Designing a minibinder for a Clostridiaceae AAA+ ATPase domain-containing protein

Target sequence: MRNFKNTQSNLLFFGSPGTGKTFLSSCIAKELLDAGHLVVYRTADGLIQNLKEVKFHDNVELLDLLLNCDLLIIDDLGTELTTEFSKVELFNFLNAKLLRKKKMIISTNLTLENLKNKYDERIYSRLVGDFNIYKFLGEDLRIKKNHERTKKASG

Starting binder: NPNGLRILEAFRVGKVRVFVMTYRGHRYIMYEIRKDGITYVPLRQDETATRDEIEEMARRVEAYV

Co-folded model of the target and the binder:
Amino acid sequence: MRNFKNTQSNLLFFGSPGTGKTFLSSCIAKELLDAGHLVVYRTADGLIQNLKEVKFHDNVELLDLLLNCDLLIIDDLGTELTTEFSKVELFNFLNAKLLRKKKMIISTNLTLENLKNKYDERIYSRLVGDFNIYKFLGEDLRIKKNHERTKKASG
Amino acid sequence: NPNGLRILEAFRVGKVRVFVMTYRGHRYIMYEIRKDGITYVPLRQDETATRDEIEEMARRVEAYV
């Protein structure tokens, strides 16, 4: 709970859809907004489009917003087209944002293994090394519970 | 703020920390257990779970992890 409300902890939420990742990130955003903090929300695809805008159109004000907001929520990591450009720009952005010591929340529906396979090792290493990692459980717990009961009843 | 995130109860069941919360008029239960650098967070909207049901689920979360 402490990591959710402070303005400096970086959070990685992973787990299947519908397990509460977006709900919790929205709750955290609301809390920080009510406390007067600047909050920015982007999908992963939207972030990549913004980084293209920064790089090719010299939009320094957009870059400043993304780097210096108090909370940046990056939702749906893993749904965007990954190219060599997008991976390089994402890595450079993550490094720059981490140096500012402002809060990021990154949510993904991918497993950590799939995240590692989709992105190169440099991005993966940053996500697992510099973020507090939260696995959202839902269907896995329900399915396992029902499976165990079904086996017992059948046996 | 009555519509913001509020913690109504916080307690521990074994290694699991449990938070009973409200947000926008709804009740949520979060189970938190850390293992091997990952924090596992089953989170459920649940308007009616009893303390006994919450403790049973917490024990299942602990056993799963």

Every structure and every effect on binding described here is a computed prediction, not a measurement.

1. Problem: Binder E32 grazes target M1 and Y134, V41 lies against target Y134 and F136 and pairs backbones with K135, and P42 touches target L137 and L141. Is E32L with V41Y and P42N beneficial, detrimental or neutral? Solution: Neutral, by prediction, so the starting design stays. L32 has no lasting contact. Y41 trades target Y134 for L24 and adds a backbone hydrogen bond to L137, whose backbone N42 also bonds. Gains and losses may cancel.

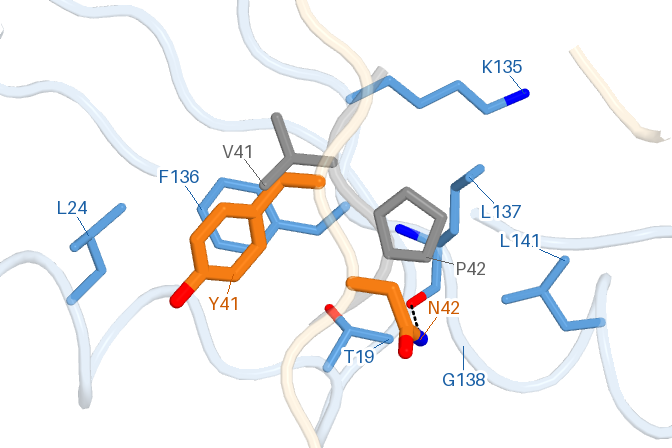
V41Y and P42N are shown near target L24, F136, L137 and L141, with old side chains gray, new ones orange and target residues blue. In every panel, a dashed line is a polar contact in that particular model; the description keeps to bonds found in a majority of the models.

2. Problem: Binder N1 brushes target K30 and D34, loop residue L5 touches target C27, and strand residue Y28 meets target F23. Should we worry about N1Q, L5Y and Y28I? Solution: No, predicted binding hardly moves, and the variant is set aside. Q1 makes no regular contact, Y5 adds target M1 and a hydrogen bond to E31, and I28 still meets F23. Extra contacts need not make a better design.

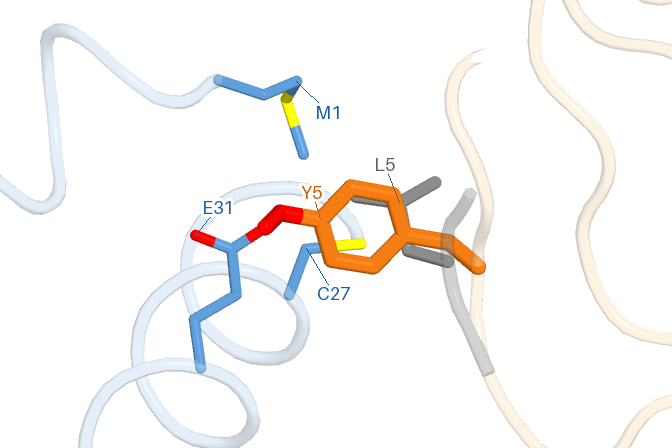
L5Y is shown by target M1, C27 and E31, with the old binder overlaid on the new pose.

3. Problem: Binder M30 rests against target M1 and F4, E32 grazes target M1 and Y134, and L43 covers target G20 and F23. What do M30P, E32D and L43A do to binding? Solution: They are predicted to impair it and are dropped. The complex cannot be modelled reliably. Proline may disrupt its strand and alanine offers less hydrophobic surface, but no single mutation can be blamed.

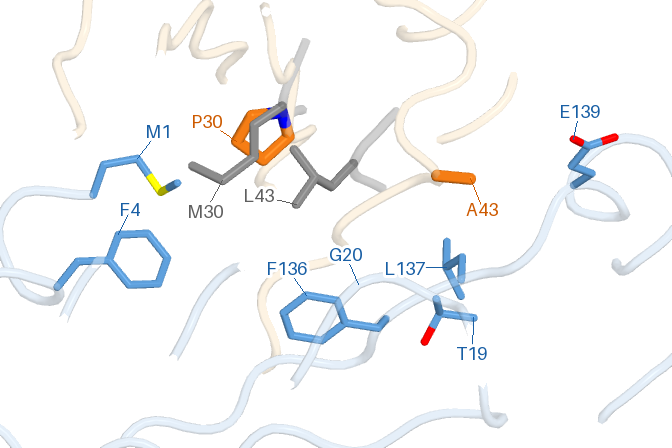
L43A and M30P are shown near target M1, F4, T19 and G20.

4. Problem: Binder R44, on the fourth strand, sits near the like-charged target R142. Is R44T a gain or a loss? Solution: Seemingly neither in the model, so it is not kept. T44 has no persistent partner, and binder I38 loses touch with target I133. Any repulsion between the arginines was probably minor.

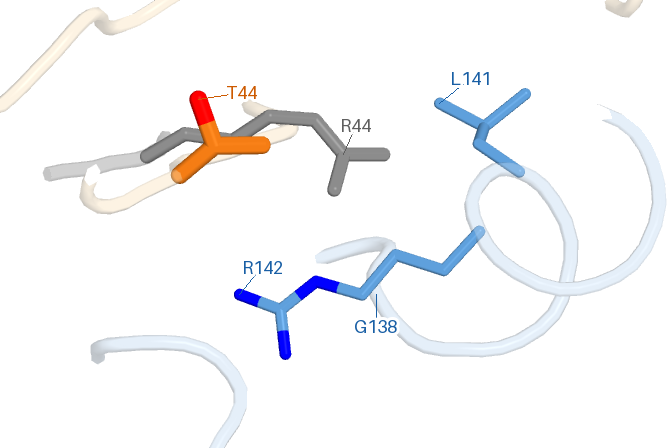
R44T is shown beside target G138, L141 and R142.

5. Problem: Binder P2, in the first loop, has no consistent target contact. Which label fits P2H: beneficial, detrimental or neutral? Solution: The prediction is neutral, and proline stays. Histidine finds no partner either, which probably explains the indifference.

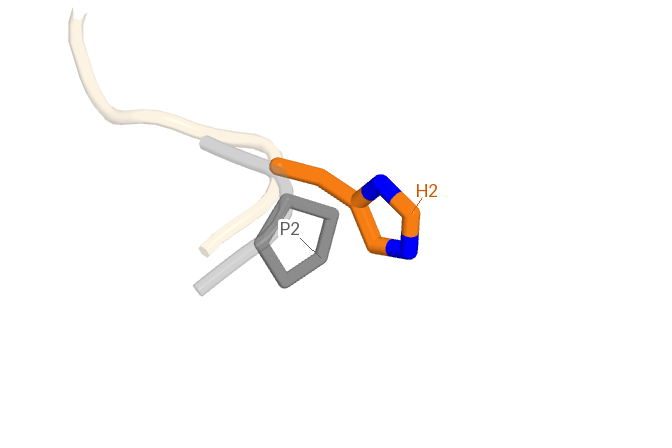
P2H is shown with no target residue near enough to draw.

6. Problem: Binder Y23, on the second strand, lies against target F23 and C27. Is Y23L cause for concern? Solution: No, it seems to leave predicted binding alone, and it is not adopted. Leucine reaches both partners, suggesting that this helix face needs hydrophobic cover more than a ring or hydroxyl.

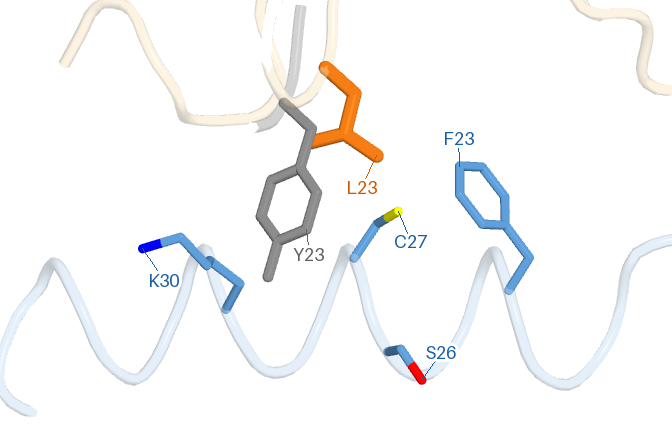
Y23L is shown facing target F23, S26, C27 and K30.

7. Problem: Binder I38, on the fourth strand, touches target I133. How does I38A affect binding? Solution: It impairs predicted binding and is rejected. No dependable placement emerges. Alanine offers less hydrophobic surface and favors strands less than isoleucine. Since variant 4 lost the I133 contact harmlessly, support for the strand may matter too.

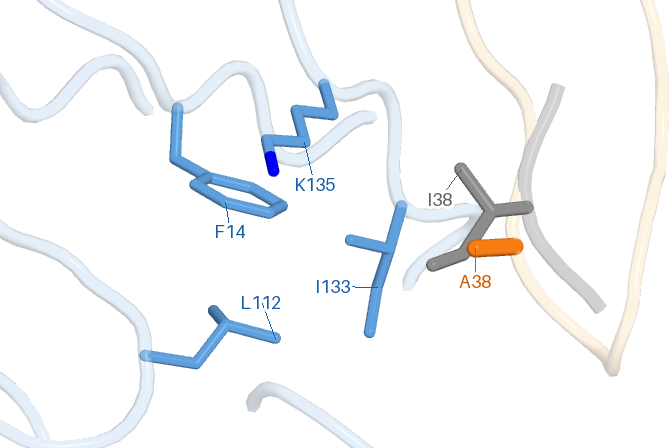
I38A is shown among target F14, L112, I133 and K135.

8. Problem: Binder M30, on the third strand, contacts target M1 and F4. Does M30I gain or lose? Solution: It is a wash in the model, so methionine stays. I30 keeps target M1 but gives up F4. A shorter hydrophobic side chain apparently suffices.

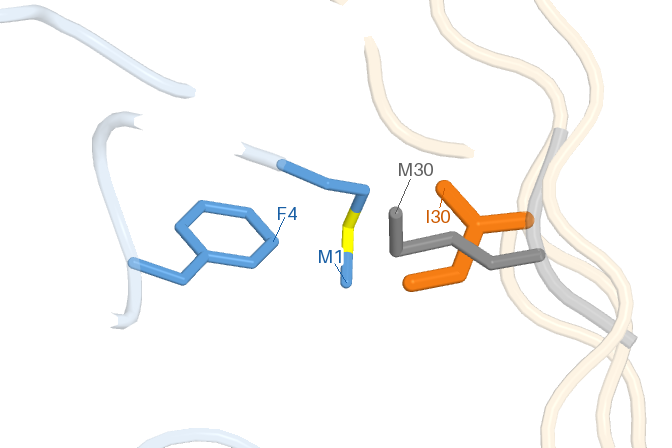
M30I is shown next to target M1 and F4.

9. Problem: Binder N1 lightly meets target K30 and D34, L5 touches target C27, and E32 skims target M1 and Y134. Are N1F, L5I and E32D together beneficial, detrimental or neutral? Solution: Detrimental, as computed, and they are discarded. The binder's position is too uncertain to read contacts. E32D also appeared in variant 3, making it a suspect, but it is never tested alone.

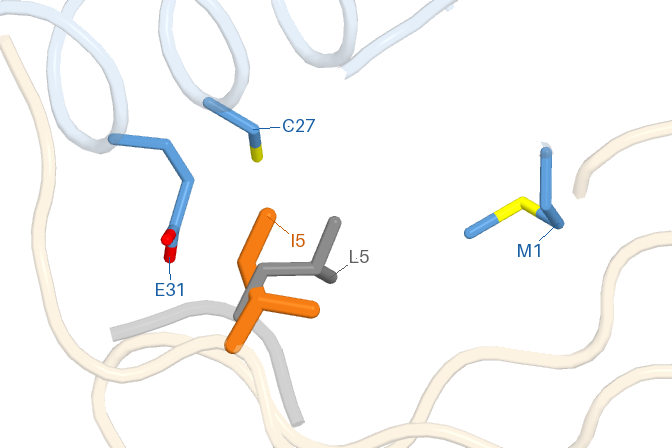
L5I is shown by target M1, C27 and E31, with the variant overlaid on the earlier design's pose.

10. Problem: Binder Y28 leans on target F23. Might Y28M put binding at risk? Solution: Predicted binding is about the same, though with doubt, because the model cannot place this variant firmly. Tyrosine stays. Methionine might cover F23, as isoleucine did in variant 2, but there are no trustworthy contacts to confirm it.

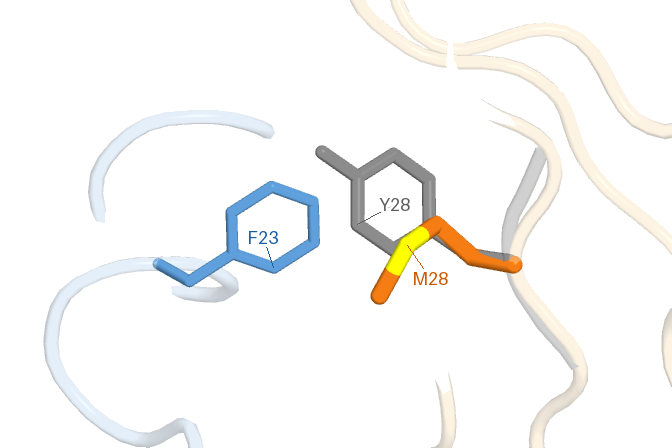
Y28M is shown beside target F23.

11. Problem: Binder V41 sits against target Y134 and F136 while its backbone bonds to K135. What does V41W do? Solution: It is expected to impair binding and is dropped. The model settles on no clear arrangement. Tyrosine was accommodated here in variant 1, alongside other mutations, so tryptophan's broader double ring may be what crowds the paired strands.

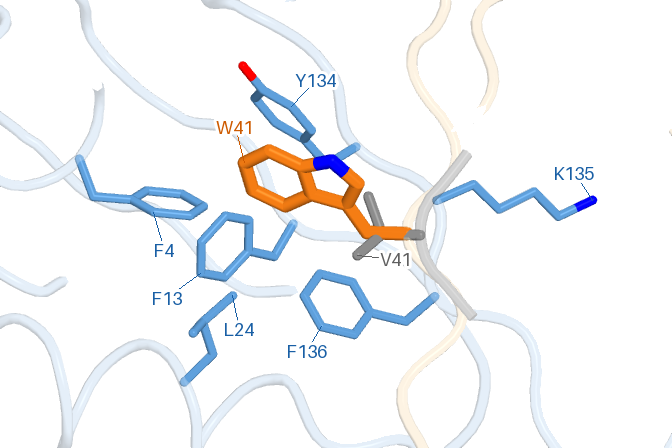
V41W is shown among target F4, F13, L24, Y134 and F136.

12. Problem: Binder G37, in the loop before the fourth strand, only just reaches target I133. Is G37W a gain or a loss? Solution: A predicted loss, so glycine stays. The modelled complex is unreliable. The loop may need backbone angles that glycine adopts easily, or may lack room for tryptophan.

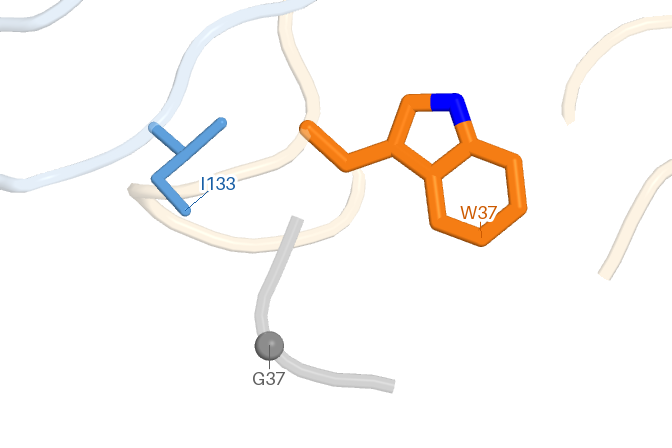
G37W is shown near target I133, with the variant overlaid on the earlier design's pose.

13. Problem: Binder I7 touches target M1, Y40 lies along target K135 and L137, and R44 is near target R142. Label the combination I7M, Y40L and R44F. Solution: Neutral in the prediction, and not kept. M7 and L40 retain the old partners, while F44 rests against target L141 and R142. The first two positions seem to accept other hydrophobic residues, and the added contacts bring no net benefit.

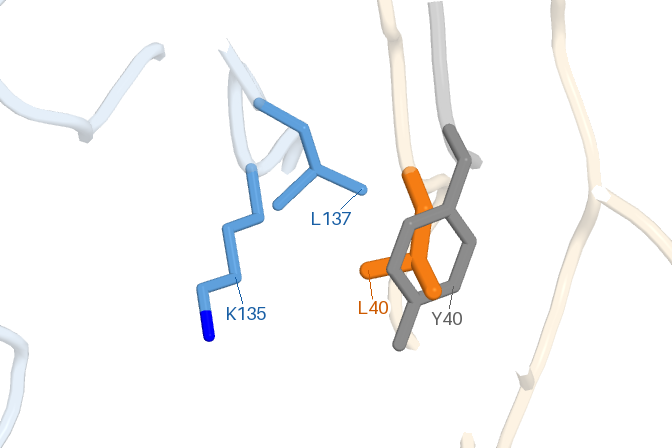
Y40L is shown against target K135 and L137.

14. Problem: Binder E32, on the third strand, grazes target M1 and Y134. Should E32L on its own worry us? Solution: No, it is predicted to enhance binding, and this variant becomes the best design so far. L32 has no lasting target contact, so contacts do not explain the gain. Removing a charge near hydrophobic residues may help, or leucine may steady the strand. In variant 1, the accompanying mutations may have offset this benefit.

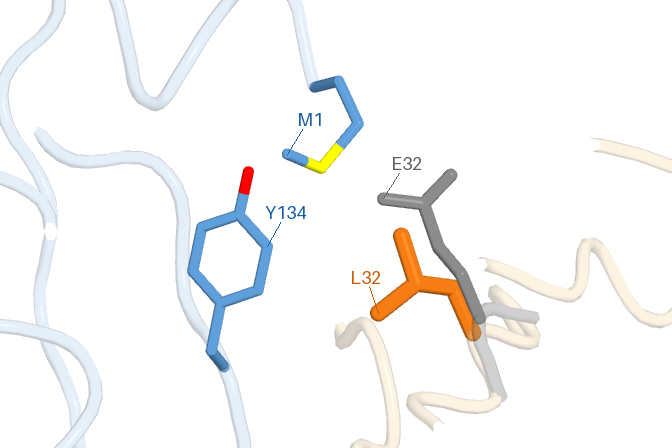
E32L is shown near target M1 and Y134.

15. Problem: In the best design so far, binder L5 touches target C27 and E31, with a backbone hydrogen bond to the latter. On the binder's helix, R60 forms a salt bridge with target E148, and A63 has no regular partner. What do L5I, R60L and A63M do? Solution: They impair predicted binding and are rejected. I5 keeps only C27, neither L60 nor M63 holds a contact, and binder I7 leaves target M1. The lost polar bonds are plausible causes. L5I also appeared in variant 9, but is never isolated.

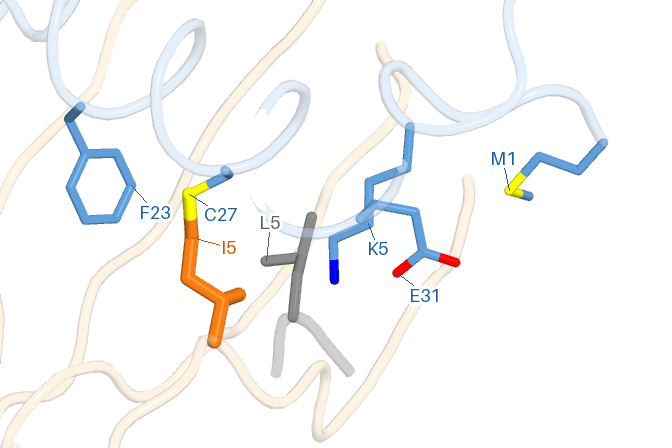
L5I is shown near target M1, F23, C27 and E31.

16. Problem: Binder N1 now hydrogen-bonds to target D34, I33 has no consistent contact, and P42 touches target L137 and L141. Are N1D, I33E and P42Y a gain or a loss? Solution: A large predicted gain, and all three join E32L in the best design so far. D1 forms a salt bridge with target K30, though it sits near the like-charged D34. E33 stays clear of the target. Y42 keeps both leucine partners, and may cover them better while suiting a strand more than proline does. This variant cannot apportion the credit.

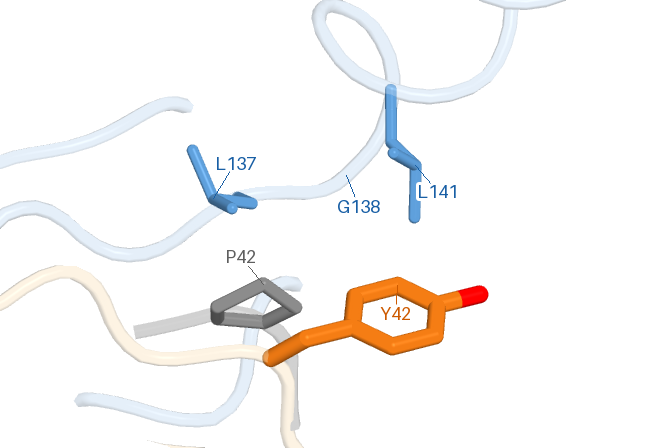
P42Y is shown by target L137, G138 and L141.

17. Problem: Binder D1 pairs with target K30 and lies close to target D34. Is D1Q beneficial, detrimental or neutral? Solution: Neutral, as modelled, so aspartate stays. Q1 loses the salt bridge and merely brushes D34. That bridge therefore seems dispensable, pointing to P42Y, I33E or both as the likelier source of the preceding gain.

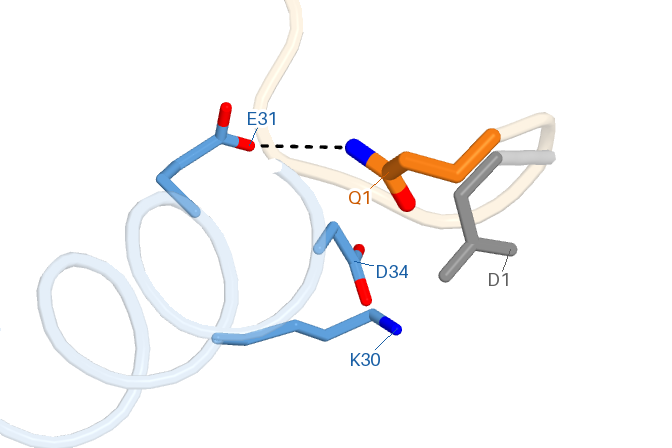
D1Q is shown near target K30, E31 and D34.

The best design overall is variant 16, which carries N1D, E32L, I33E and P42Y and is predicted to bind far better than the starting design.

Final binder: DPNGLRILEAFRVGKVRVFVMTYRGHRYIMYLERKDGITYVYLRQDETATRDEIEEMARRVEAYV

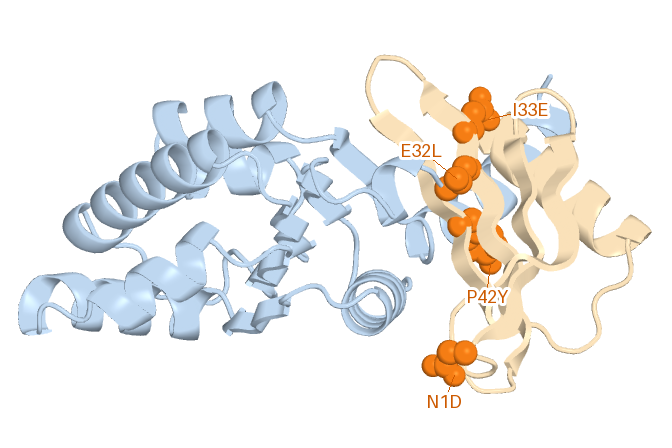
The whole final complex is shown with the target pale blue, the binder pale orange and the side chains that differ from the start as orange spheres.

For this target, the predictions favor a binder strand that pairs with target I133 through L137, using the backbones of binder T39 and V41. Around that pairing they favor hydrophobic side chains: isoleucine at binder 38, valine at 41, and tyrosines at 42 and 64 over target L137 and L141. Tyrosine or leucine serves at binder 40.

A second hydrophobic patch, target M1, F4, F23 and C27, is covered by binder L5, I7, F19, Y23, Y28, M30 and L43, and several of these accept other hydrophobic residues. Leucine is favored over glutamate at binder 32, and E33 belongs to the best combination, though neither holds a target contact. Binder positions 2 and 44 appear permissive, and position 1 takes aspartate or glutamine.

The predictions argue against alanine at binder 38 and tryptophan at 37 or 41. M30P, E32D, L43A, N1F, L5I, R60L and A63M also call for caution, although they fared worse only in combinations.